Mutating a minibinder against a plant tetratricopeptide-like helical domain

The target is a tetratricopeptide-like helical domain superfamily protein from Mesangiospermae.

Target sequence: MIGVTSKQNQAIEEEEDGSDLMKQATEAVDDLYRIRDTYFPSDANDKINKLQSQSQIALNLLDSVPPEERKLATQRATYEYLRGKILDVFPEYSKKAEDHLSKAVKLNPSLADAWLCLGNCIWKKGDLPATRNCFTLALSKGPNKRILSQLSMLERRMAQGKKHYLLSKMPFSSLRFG

Starting binder: MSEEYEELLKDVFEEIFEILPEQGIELSEEQKREIKEAYKRYSPFIKILIRTDEEFEALIDHFIEEVKEIIKSN

Folding the sequences together gives this model.
Amino acid sequence: MIGVTSKQNQAIEEEEDGSDLMKQATEAVDDLYRIRDTYFPSDANDKINKLQSQSQIALNLLDSVPPEERKLATQRATYEYLRGKILDVFPEYSKKAEDHLSKAVKLNPSLADAWLCLGNCIWKKGDLPATRNCFTLALSKGPNKRILSQLSMLERRMAQGKKHYLLSKMPFSSLRFG
Amino acid sequence: MSEEYEELLKDVFEEIFEILPEQGIELSEEQKREIKEAYKRYSPFIKILIRTDEEFEALIDHFIEEVKEIIKSN
């Protein structure tokens, strides 16, 4: 999120055009999460296997990013963020994911996506107040519908039980099946 | 936690049968069976894979889309 000065735009654009492995890694992580959110095969174990194979593809791309594309603090933050996000795709809490995401926000506190991902990671271990702090910090970096949605989901969880969650998730009277 | 999501999935499944008559949709016995079988296929995901509200929301969205396809298929 943090941009470079106008003097550096030309050099950064040339490096990105000539070696764009960080962009490829970002796209692989996006694909990984699309699979998490949309792939529901008949056998639930097939989903676990697909996530494992796609996470390895993303890790391999990220590991291919040369060290010279990871020298700036913002580049290192993006690298740490992506690695943490890959590790966090599974349902279980990962300490390694949290460590990478924590490093990302220390290197670039303005990276809203890293705060959001750190919050999601911390949610898995049940620390809802810390999760809320992460989401609030993510939102403080600018308006963002996804962050607002996650914060709203968390606040409903903290305040209400299962029946209210169902009502707030899905206004059934407005569903159209035909 | 798993029990909560299982109860919520069951509530969604049962609510579908209340909504459809309100929308003027009559289900064949085959469509009712197909919806029930879809519900049963999603229940194991909750025990194995669902740990967060975000994950559950995605599962519910996918289940609802499958119900829509069953209704369209006569």
């Amino acid at each position: 999120m943090i941009g470079v000065t106008s003097k550096q735009n030309q050099a950064i654009e040339e490096e990105e055009d000539g070696s764009d492995l960080m962009k490829q890694a970002t796209e692989a992580v996006d694909d990984l999460y699309r699979i998490r959110d949309t792939y529901f095969p008949s056998d639930a174990n097939d989903k676990i296997n697909k996530l494992q194979s796609q996470s390895q593809i993303a890790l391999n791309l990220l590991d291919s990013v040369p060290p010279e594309e990871r020298k700036l603090a913002t580049q290192r933050a993006t690298y740490e963020y992506l690695r943490g996000k890959i590790l966090d795709v599974f349902p279980e809490y990962s300490k390694k994911a949290e460590d990478h995401l924590s490093k990302a926000v220390k290197l670039n506190p303005s990276l809203a996506d890293a705060w959001l991902c750190l919050g999601n990671c911390i949610w898995k271990k049940g620390d809802l107040p810390a999760t809320r702090n992460c989401f609030t910090l993510a939102l403080s970096k600018g308006p963002n519908k996804r962050i607002l949605s996650q914060l709203s989901m968390l606040e409903r969880r903290m305040a209400q039980g299962k029946k209210h969650y169902l009502l707030s998730k899905m206004p059934f009277s407005s569903l159209r099946f035909g | 936690m798993s029990e909560e999501y299982e109860e919520l999935l069951k509530d969604v499944f049962e609510e579908i049968f209340e909504i459809l008559p309100e929308q003027g949709i009559e289900l064949s016995e085959e469509q009712k069976r197909e919806i029930k079988e879809a519900y049963k296929r999603y229940s194991p995901f909750i025990k194995i894979l669902i740990r967060t509200d975000e994950e559950f929301e995605a599962l519910i969205d996918h289940f609802i889309e499958e119900v829509k396809e069953i209704i369209k298929s006569n």

All structures and changes in binding described here are computed predictions, not measurements.

The first candidate combines Leu20→Ile in the binder's helix 1 with Ile48→Leu and Leu49→Phe in helix 2. Leu20 rests on target Phe177, binder Ile48 on the target's own Ile48, and Leu49 on target Lys47 and Ile48. When these mutations are modeled, the complex is strongly destabilized. No reliable pose emerges, and since all three stay hydrophobic, shape may be the trouble, though we cannot say where.

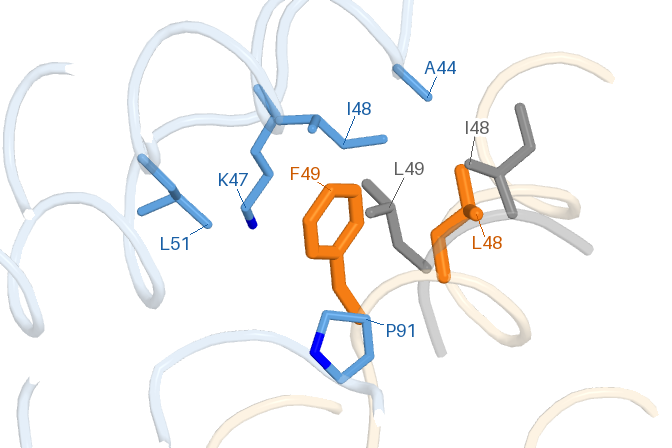
Leu49→Phe and Ile48→Leu near target Lys47, Ile48 and Pro91, with old side chains gray, new ones orange and target residues blue. Each close-up shows one of several predicted models, with close polar atoms joined by dashes; the description keeps to bonds found in a majority of the models.

Consider Asp11→Leu in helix 1 with Glu54→Asp and Glu57→Arg in helix 3. Asp11 has no lasting contact, Glu54 forms a salt bridge with target Arg36, and Glu57 lies against target Met153 and Lys169. This set is predicted to worsen binding greatly. The placement becomes uncertain; plausibly aspartate is too short for the bridge, or arginine is unwelcome beside a lysine.

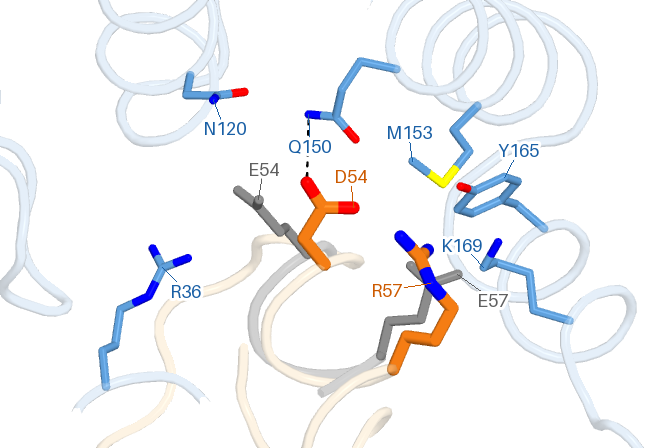
Glu57→Arg and Glu54→Asp with target Arg36, Met153 and Lys169.

Next come Phe45→Ile in helix 2 and Glu55→Tyr and Glu57→Asp in helix 3. Phe45 sits among target Phe40, Pro41, Ala44 and Lys47, Glu55 grazes target Pro91, and Glu57 meets Met153 and Lys169 as before. Given these mutations, the model expects diminished binding. It offers no dependable pose, but I suspect branched isoleucine cannot cover the surface that a flat ring does.

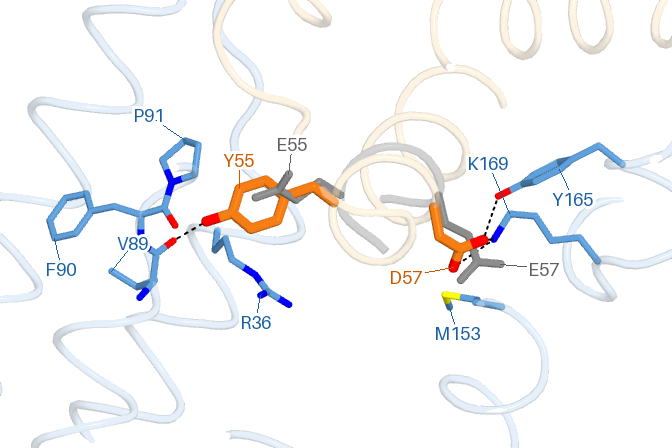
Glu57→Asp and Glu55→Tyr with target Arg36, Pro91, Met153 and Lys169.

Another candidate takes Glu7→Asp in helix 1, Phe45→Met and, in helix 3, Leu59→Tyr. Glu7 holds no steady contact, while Phe45 and Leu59 both lean on target Phe40. The variant is predicted to bind far less tightly than the running best, still the starting design. Its position is unresolved. Losing the ring at 45 is again a suspect, as is crowding by the tyrosine.

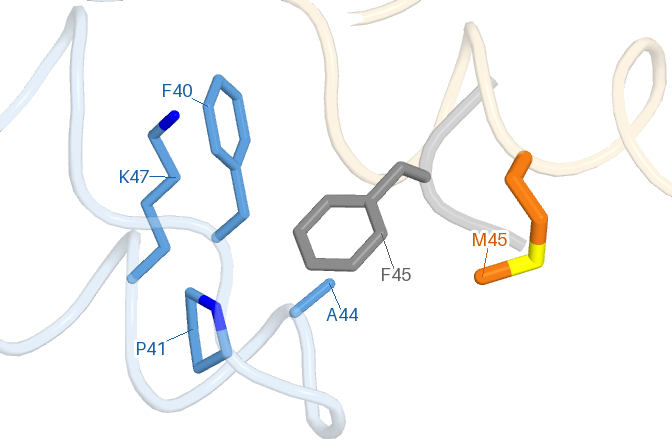
Phe45→Met with target Phe40, Pro41, Ala44 and Lys47.

Glu54→Arg and Asp61→Ser alter two helix 3 acids, which pair with target Arg36 and Lys169 respectively. In the prediction, this variant looks like a much worse binder than the running best. There is no trustworthy pose, but removing both salt bridges and setting a positive charge opposite Arg36 would be a natural explanation.

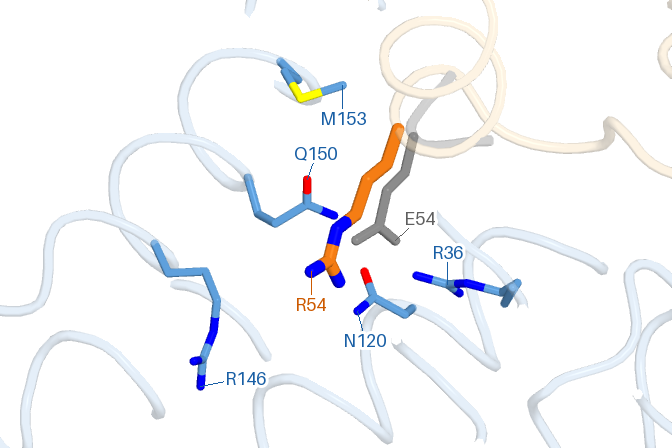
Glu54→Arg with target Arg36, Asn120 and Arg146.

Now take Ile19→Lys in helix 1, Phe45→Tyr, and Asp53→Pro at the start of helix 3. Ile19 touches target Phe172 and Phe177, Phe45 occupies the Phe40 patch, and Asp53 contacts target Trp123, Met153 and Tyr165 while pairing with Arg157. When these are modeled, the complex is stabilized, and all three are carried forward.

Tyr45 keeps the ring's contacts and adds a hydrogen bond to the backbone of target Pro41. Pro53 lies against target Trp123, Gln150 and Met153, and Lys19 leaves the interface. The binder shifts, gaining hydrogen bonds from its Arg51 backbone to target Trp123 and from Glu54 to target Asn120, while Glu55 settles against target Arg36. The added hydroxyl may help, and proline often suits a helix's first turn, but neither is tested alone.

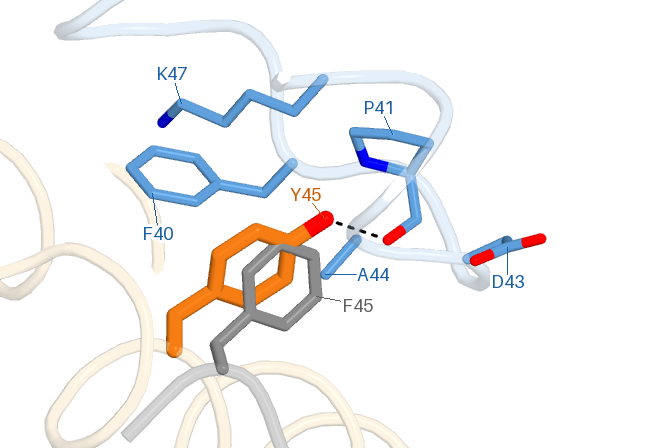
Phe45→Tyr with target Phe40, Pro41, Ala44 and Lys47.

On this background, consider Tyr5→Lys in helix 1 with Glu54→Trp and Ala58→Tyr in helix 3. Tyr5 touches target Met153 and Ala58 target Asp37. Glu54 now bridges target Arg36 and Arg146, hydrogen-bonds to Asn120 and contacts Gln150. The combination is predicted to weaken binding sharply.

Lys5 loses contact, Tyr58 stays on Asp37, and Trp54 lies against target Asn120, Trp123 and Gln150. The pose moves, breaking the hydrogen bonds from Arg51 to target Trp123 and from Glu57 to target Ser149. Bulk seems a poor substitute for Glu54's polar network, consistent with the aspartate and arginine candidates.

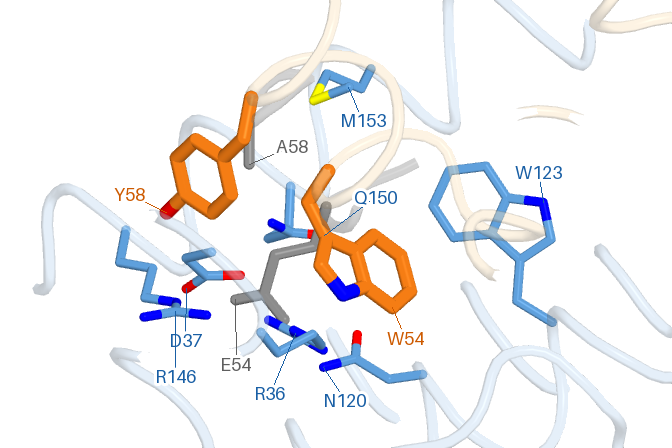
Glu54→Trp and Ala58→Tyr with target Arg36, Asp37, Asn120, Trp123 and Arg146.

Also in helix 3 are Glu55→Arg and Leu59→Ile. Glu55 lies along target Arg36 and forms a salt bridge with it, and Leu59 touches target Phe40. Given this pair, the model expects greatly diminished binding. No convincing pose remains. Repulsion from Arg36 is the likeliest cause, although isoleucine may also fit less well than leucine.

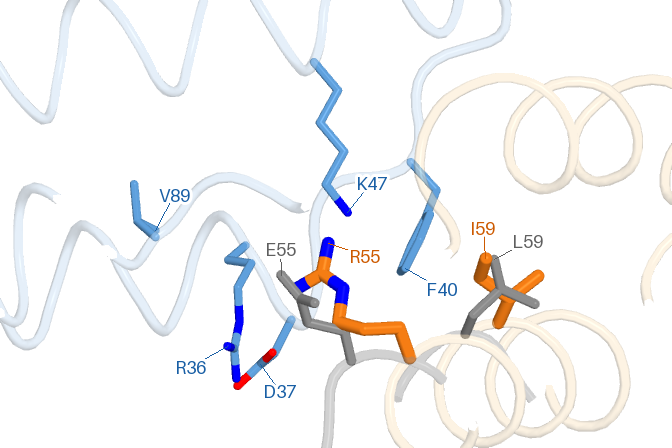
Glu55→Arg and Leu59→Ile with target Arg36 and Phe40.

The next candidate has Asp11→Tyr, Leu49→Tyr and, in the loop before helix 3, Arg51→Lys. Asp11 still lacks a partner, and Leu49 touches target Lys47, Ile48 and Pro91. Arg51 rests on Pro91, its backbone bonded to target Trp123. This variant is predicted to bind less tightly than the running best.

Tyr11 finds no partner either, and Lys51 preserves arginine's contacts. In a shifted pose, Tyr49 gives up target Ile48 but reaches Arg36 and Leu51 and hydrogen-bonds to the Val89 backbone, while Glu54 packs against Arg36. These contacts do not readily explain the loss.

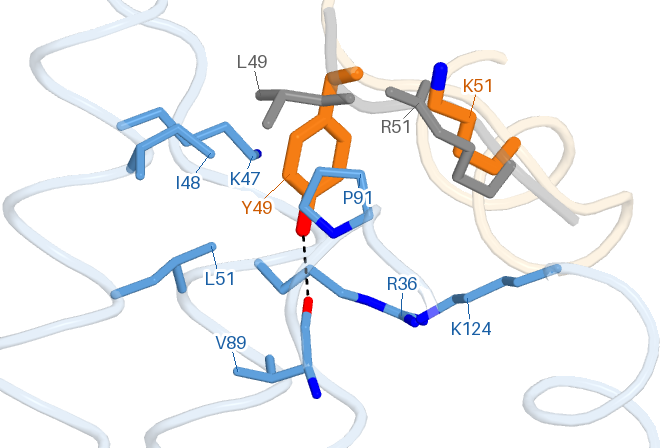
Leu49→Tyr and Arg51→Lys with target Lys47, Ile48, Val89 and Pro91.

Leu8→Ser in helix 1 comes with Thr52→Gln in the loop and Pro53→Leu. Leu8 contacts target Lys162 and Leu166, Thr52 target Asn120, Trp123 and Lys124, and Pro53 target Trp123, Gln150 and Met153. The variant looks, computationally, like a far worse binder than the running best. It cannot be placed with confidence. Serine sheds hydrophobic surface, and the other two mutations may loosen the turn facing Trp123.

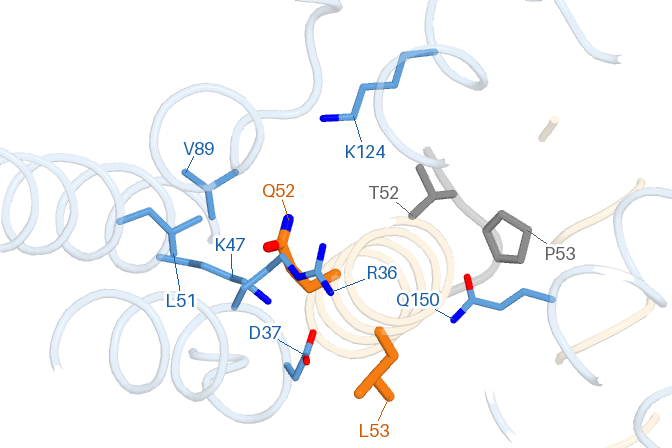
Thr52→Gln and Pro53→Leu, with the variant laid onto the earlier design's pose, near target Arg36, Lys124 and Gln150.

Asp11→Ala and Thr52→Ile change the partnerless helix 1 acid and the loop residue lying on target Asn120, Trp123 and Lys124. When they are modeled, the complex is stabilized, and both join the running best.

Ile52 keeps Asn120 and Trp123 but leaves Lys124, and Ala11 just brushes target Leu167 and Met170. The binder repositions, losing Arg51's backbone hydrogen bond but bringing its Leu8, Ile25 and Ile64 against target Met170, Phe177 and Leu175 respectively. Isoleucine retains threonine's branching with a more hydrophobic face for the tryptophan, which may help. Alanine may suit helix 1 better than aspartate, without the bulk of leucine or tyrosine.

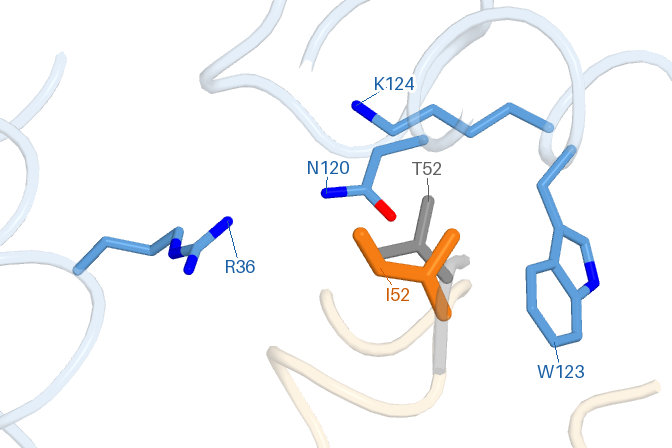
Thr52→Ile with target Asn120, Trp123 and Lys124.

Consider Arg51→Glu and Ile52→Phe in the same loop. Arg51 rests on target Pro91 and now pairs with target Glu92, while Ile52 covers Asn120 and Trp123. Together the mutations are predicted to worsen binding markedly.

Glu51 pairs with target Lys162 instead, and Phe52 moves to target Pro91 and Lys124. Binder Ile48, Ile50 and Glu54 pick up target Pro91, Leu166 and Gln150 respectively, but Leu49 comes off target Lys47 and Ile48. Charge reversal beside Glu92 and an oversized ring could each displace the loop.

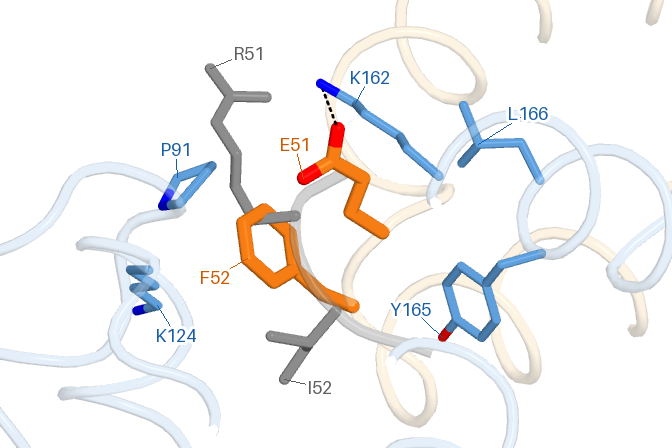
Arg51→Glu and Ile52→Phe, with the old binder laid onto the new pose, near target Pro91, Lys124 and Lys162.

Arg41→Lys, Pro44→Glu and Leu49→Phe all lie in helix 2. Arg41 touches target Ser42, Pro44 has no regular partner, and Leu49 sits on target Lys47, Ile48 and Pro91. Given these, the model expects improved binding, and all three are kept.

Lys41 hydrogen-bonds to the backbone of target Phe40, Glu44 stays out of contact, and Phe49 retains leucine's partners, while Leu8 slips off target Met170. The new bond, fuller packing or a more regular helix without proline could each contribute. Leu49→Phe was also in the first candidate, so its effect probably depends on the surrounding residues.

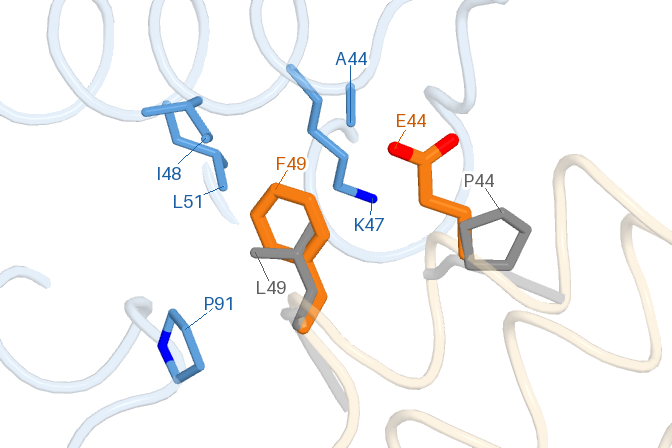
Leu49→Phe and Pro44→Glu with target Lys47, Ile48 and Pro91.

Glu15→Gln changes a helix 1 residue lying on target Phe172, and Ile50→Val a loop residue without a steady target contact. The variant is predicted to bind less tightly than the running best.

Gln15 still touches Phe172 and Val50 remains free, yet the pose shifts. Tyr45 gains a hydrogen bond to target Lys47 and Phe49 reaches target Ala44, but Lys41 and Tyr42 release target Phe40, and Ile25 leaves target Phe177. The cost seems indirect, and the mutated residues' own contacts do not account for it.

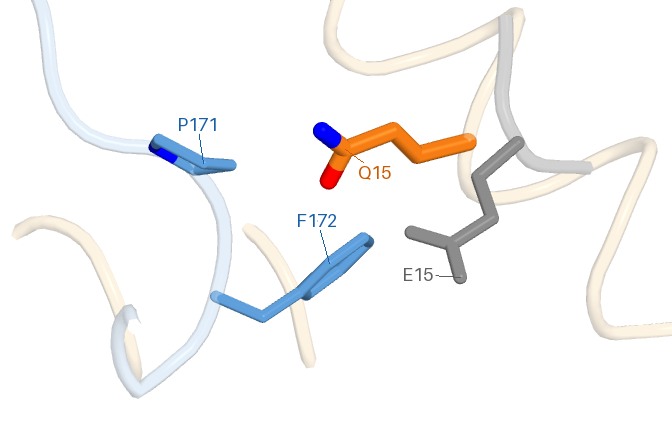
Glu15→Gln, with the old binder laid onto the new pose, beside target Pro171 and Phe172.

Glu6→Leu and Leu20→Ile in helix 1 accompany Lys72→Asn in helix 3. Of the old residues, only Leu20 has a steady partner, target Phe177. In the prediction, this variant looks like neither a better nor a worse binder than the running best, which stays unchanged.

Ile20 keeps Phe177, Leu6 makes no lasting contact, and Asn72 skims target Gly178. Leu8 gains target Leu167, while hydrogen bonds from Glu54's backbone to target Gln150 and from His62 to the target Thr38 backbone disappear. Position 20 appears to tolerate isoleucine, at least in this background.

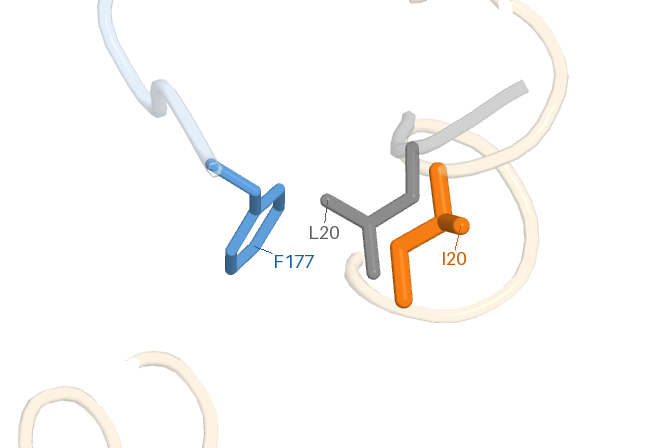
Leu20→Ile beside target Phe177.

The best design overall carries Asp11→Ala, Ile19→Lys, Arg41→Lys, Pro44→Glu, Phe45→Tyr, Leu49→Phe, Thr52→Ile and Asp53→Pro. It is predicted to bind far better than the starting design, with a confidently modeled interface.

Final binder: MSEEYEELLKAVFEEIFEKLPEQGIELSEEQKREIKEAYKKYSEYIKIFIRIPEEFEALIDHFIEEVKEIIKSN

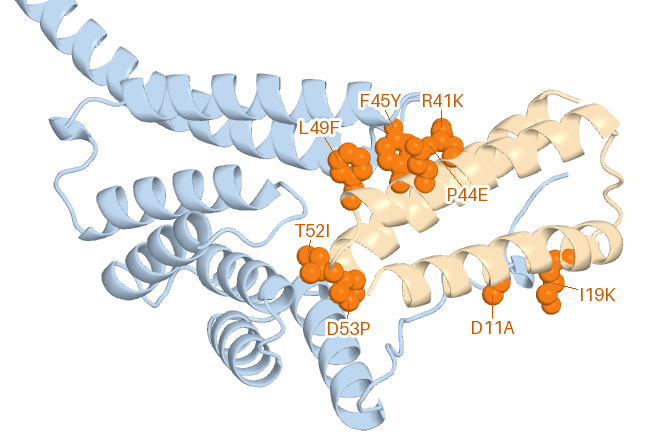
The final complex, with the target pale blue, the binder pale orange and side chains that differ from the start as orange spheres.

For this target, the predictions favor an aromatic ring at binder position 45, tyrosine in the best design, against target Phe40, Pro41, Ala44 and Lys47. Binder Tyr42, Leu59 and His62 also gather around Phe40, and Lys41 bonds to its backbone. Position 49 suits leucine or, in this setting, phenylalanine against target Lys47, Ile48 and Pro91.

They also favor complementary charge, with glutamates at binder 54 and 55 facing target Arg36, Glu54 reaching Arg146 and Asn120 as well, and Arg51 facing target Glu92. Compact nonpolar Ile52 and Pro53 cover target Trp123, with Pro53 and Glu57 on Met153. Farther along, binder Val12 and Glu15 meet target Phe172, while Leu20, Ile25, Lys68 and Ile71 surround Phe177.

The predictions argue against reversing the charge at 51, 54 or 55, shortening or replacing the glutamates at 54 and 57, removing the ring at 45, and putting a bulky ring at 52. Every candidate changed several residues at once, so these preferences remain inferences from combinations.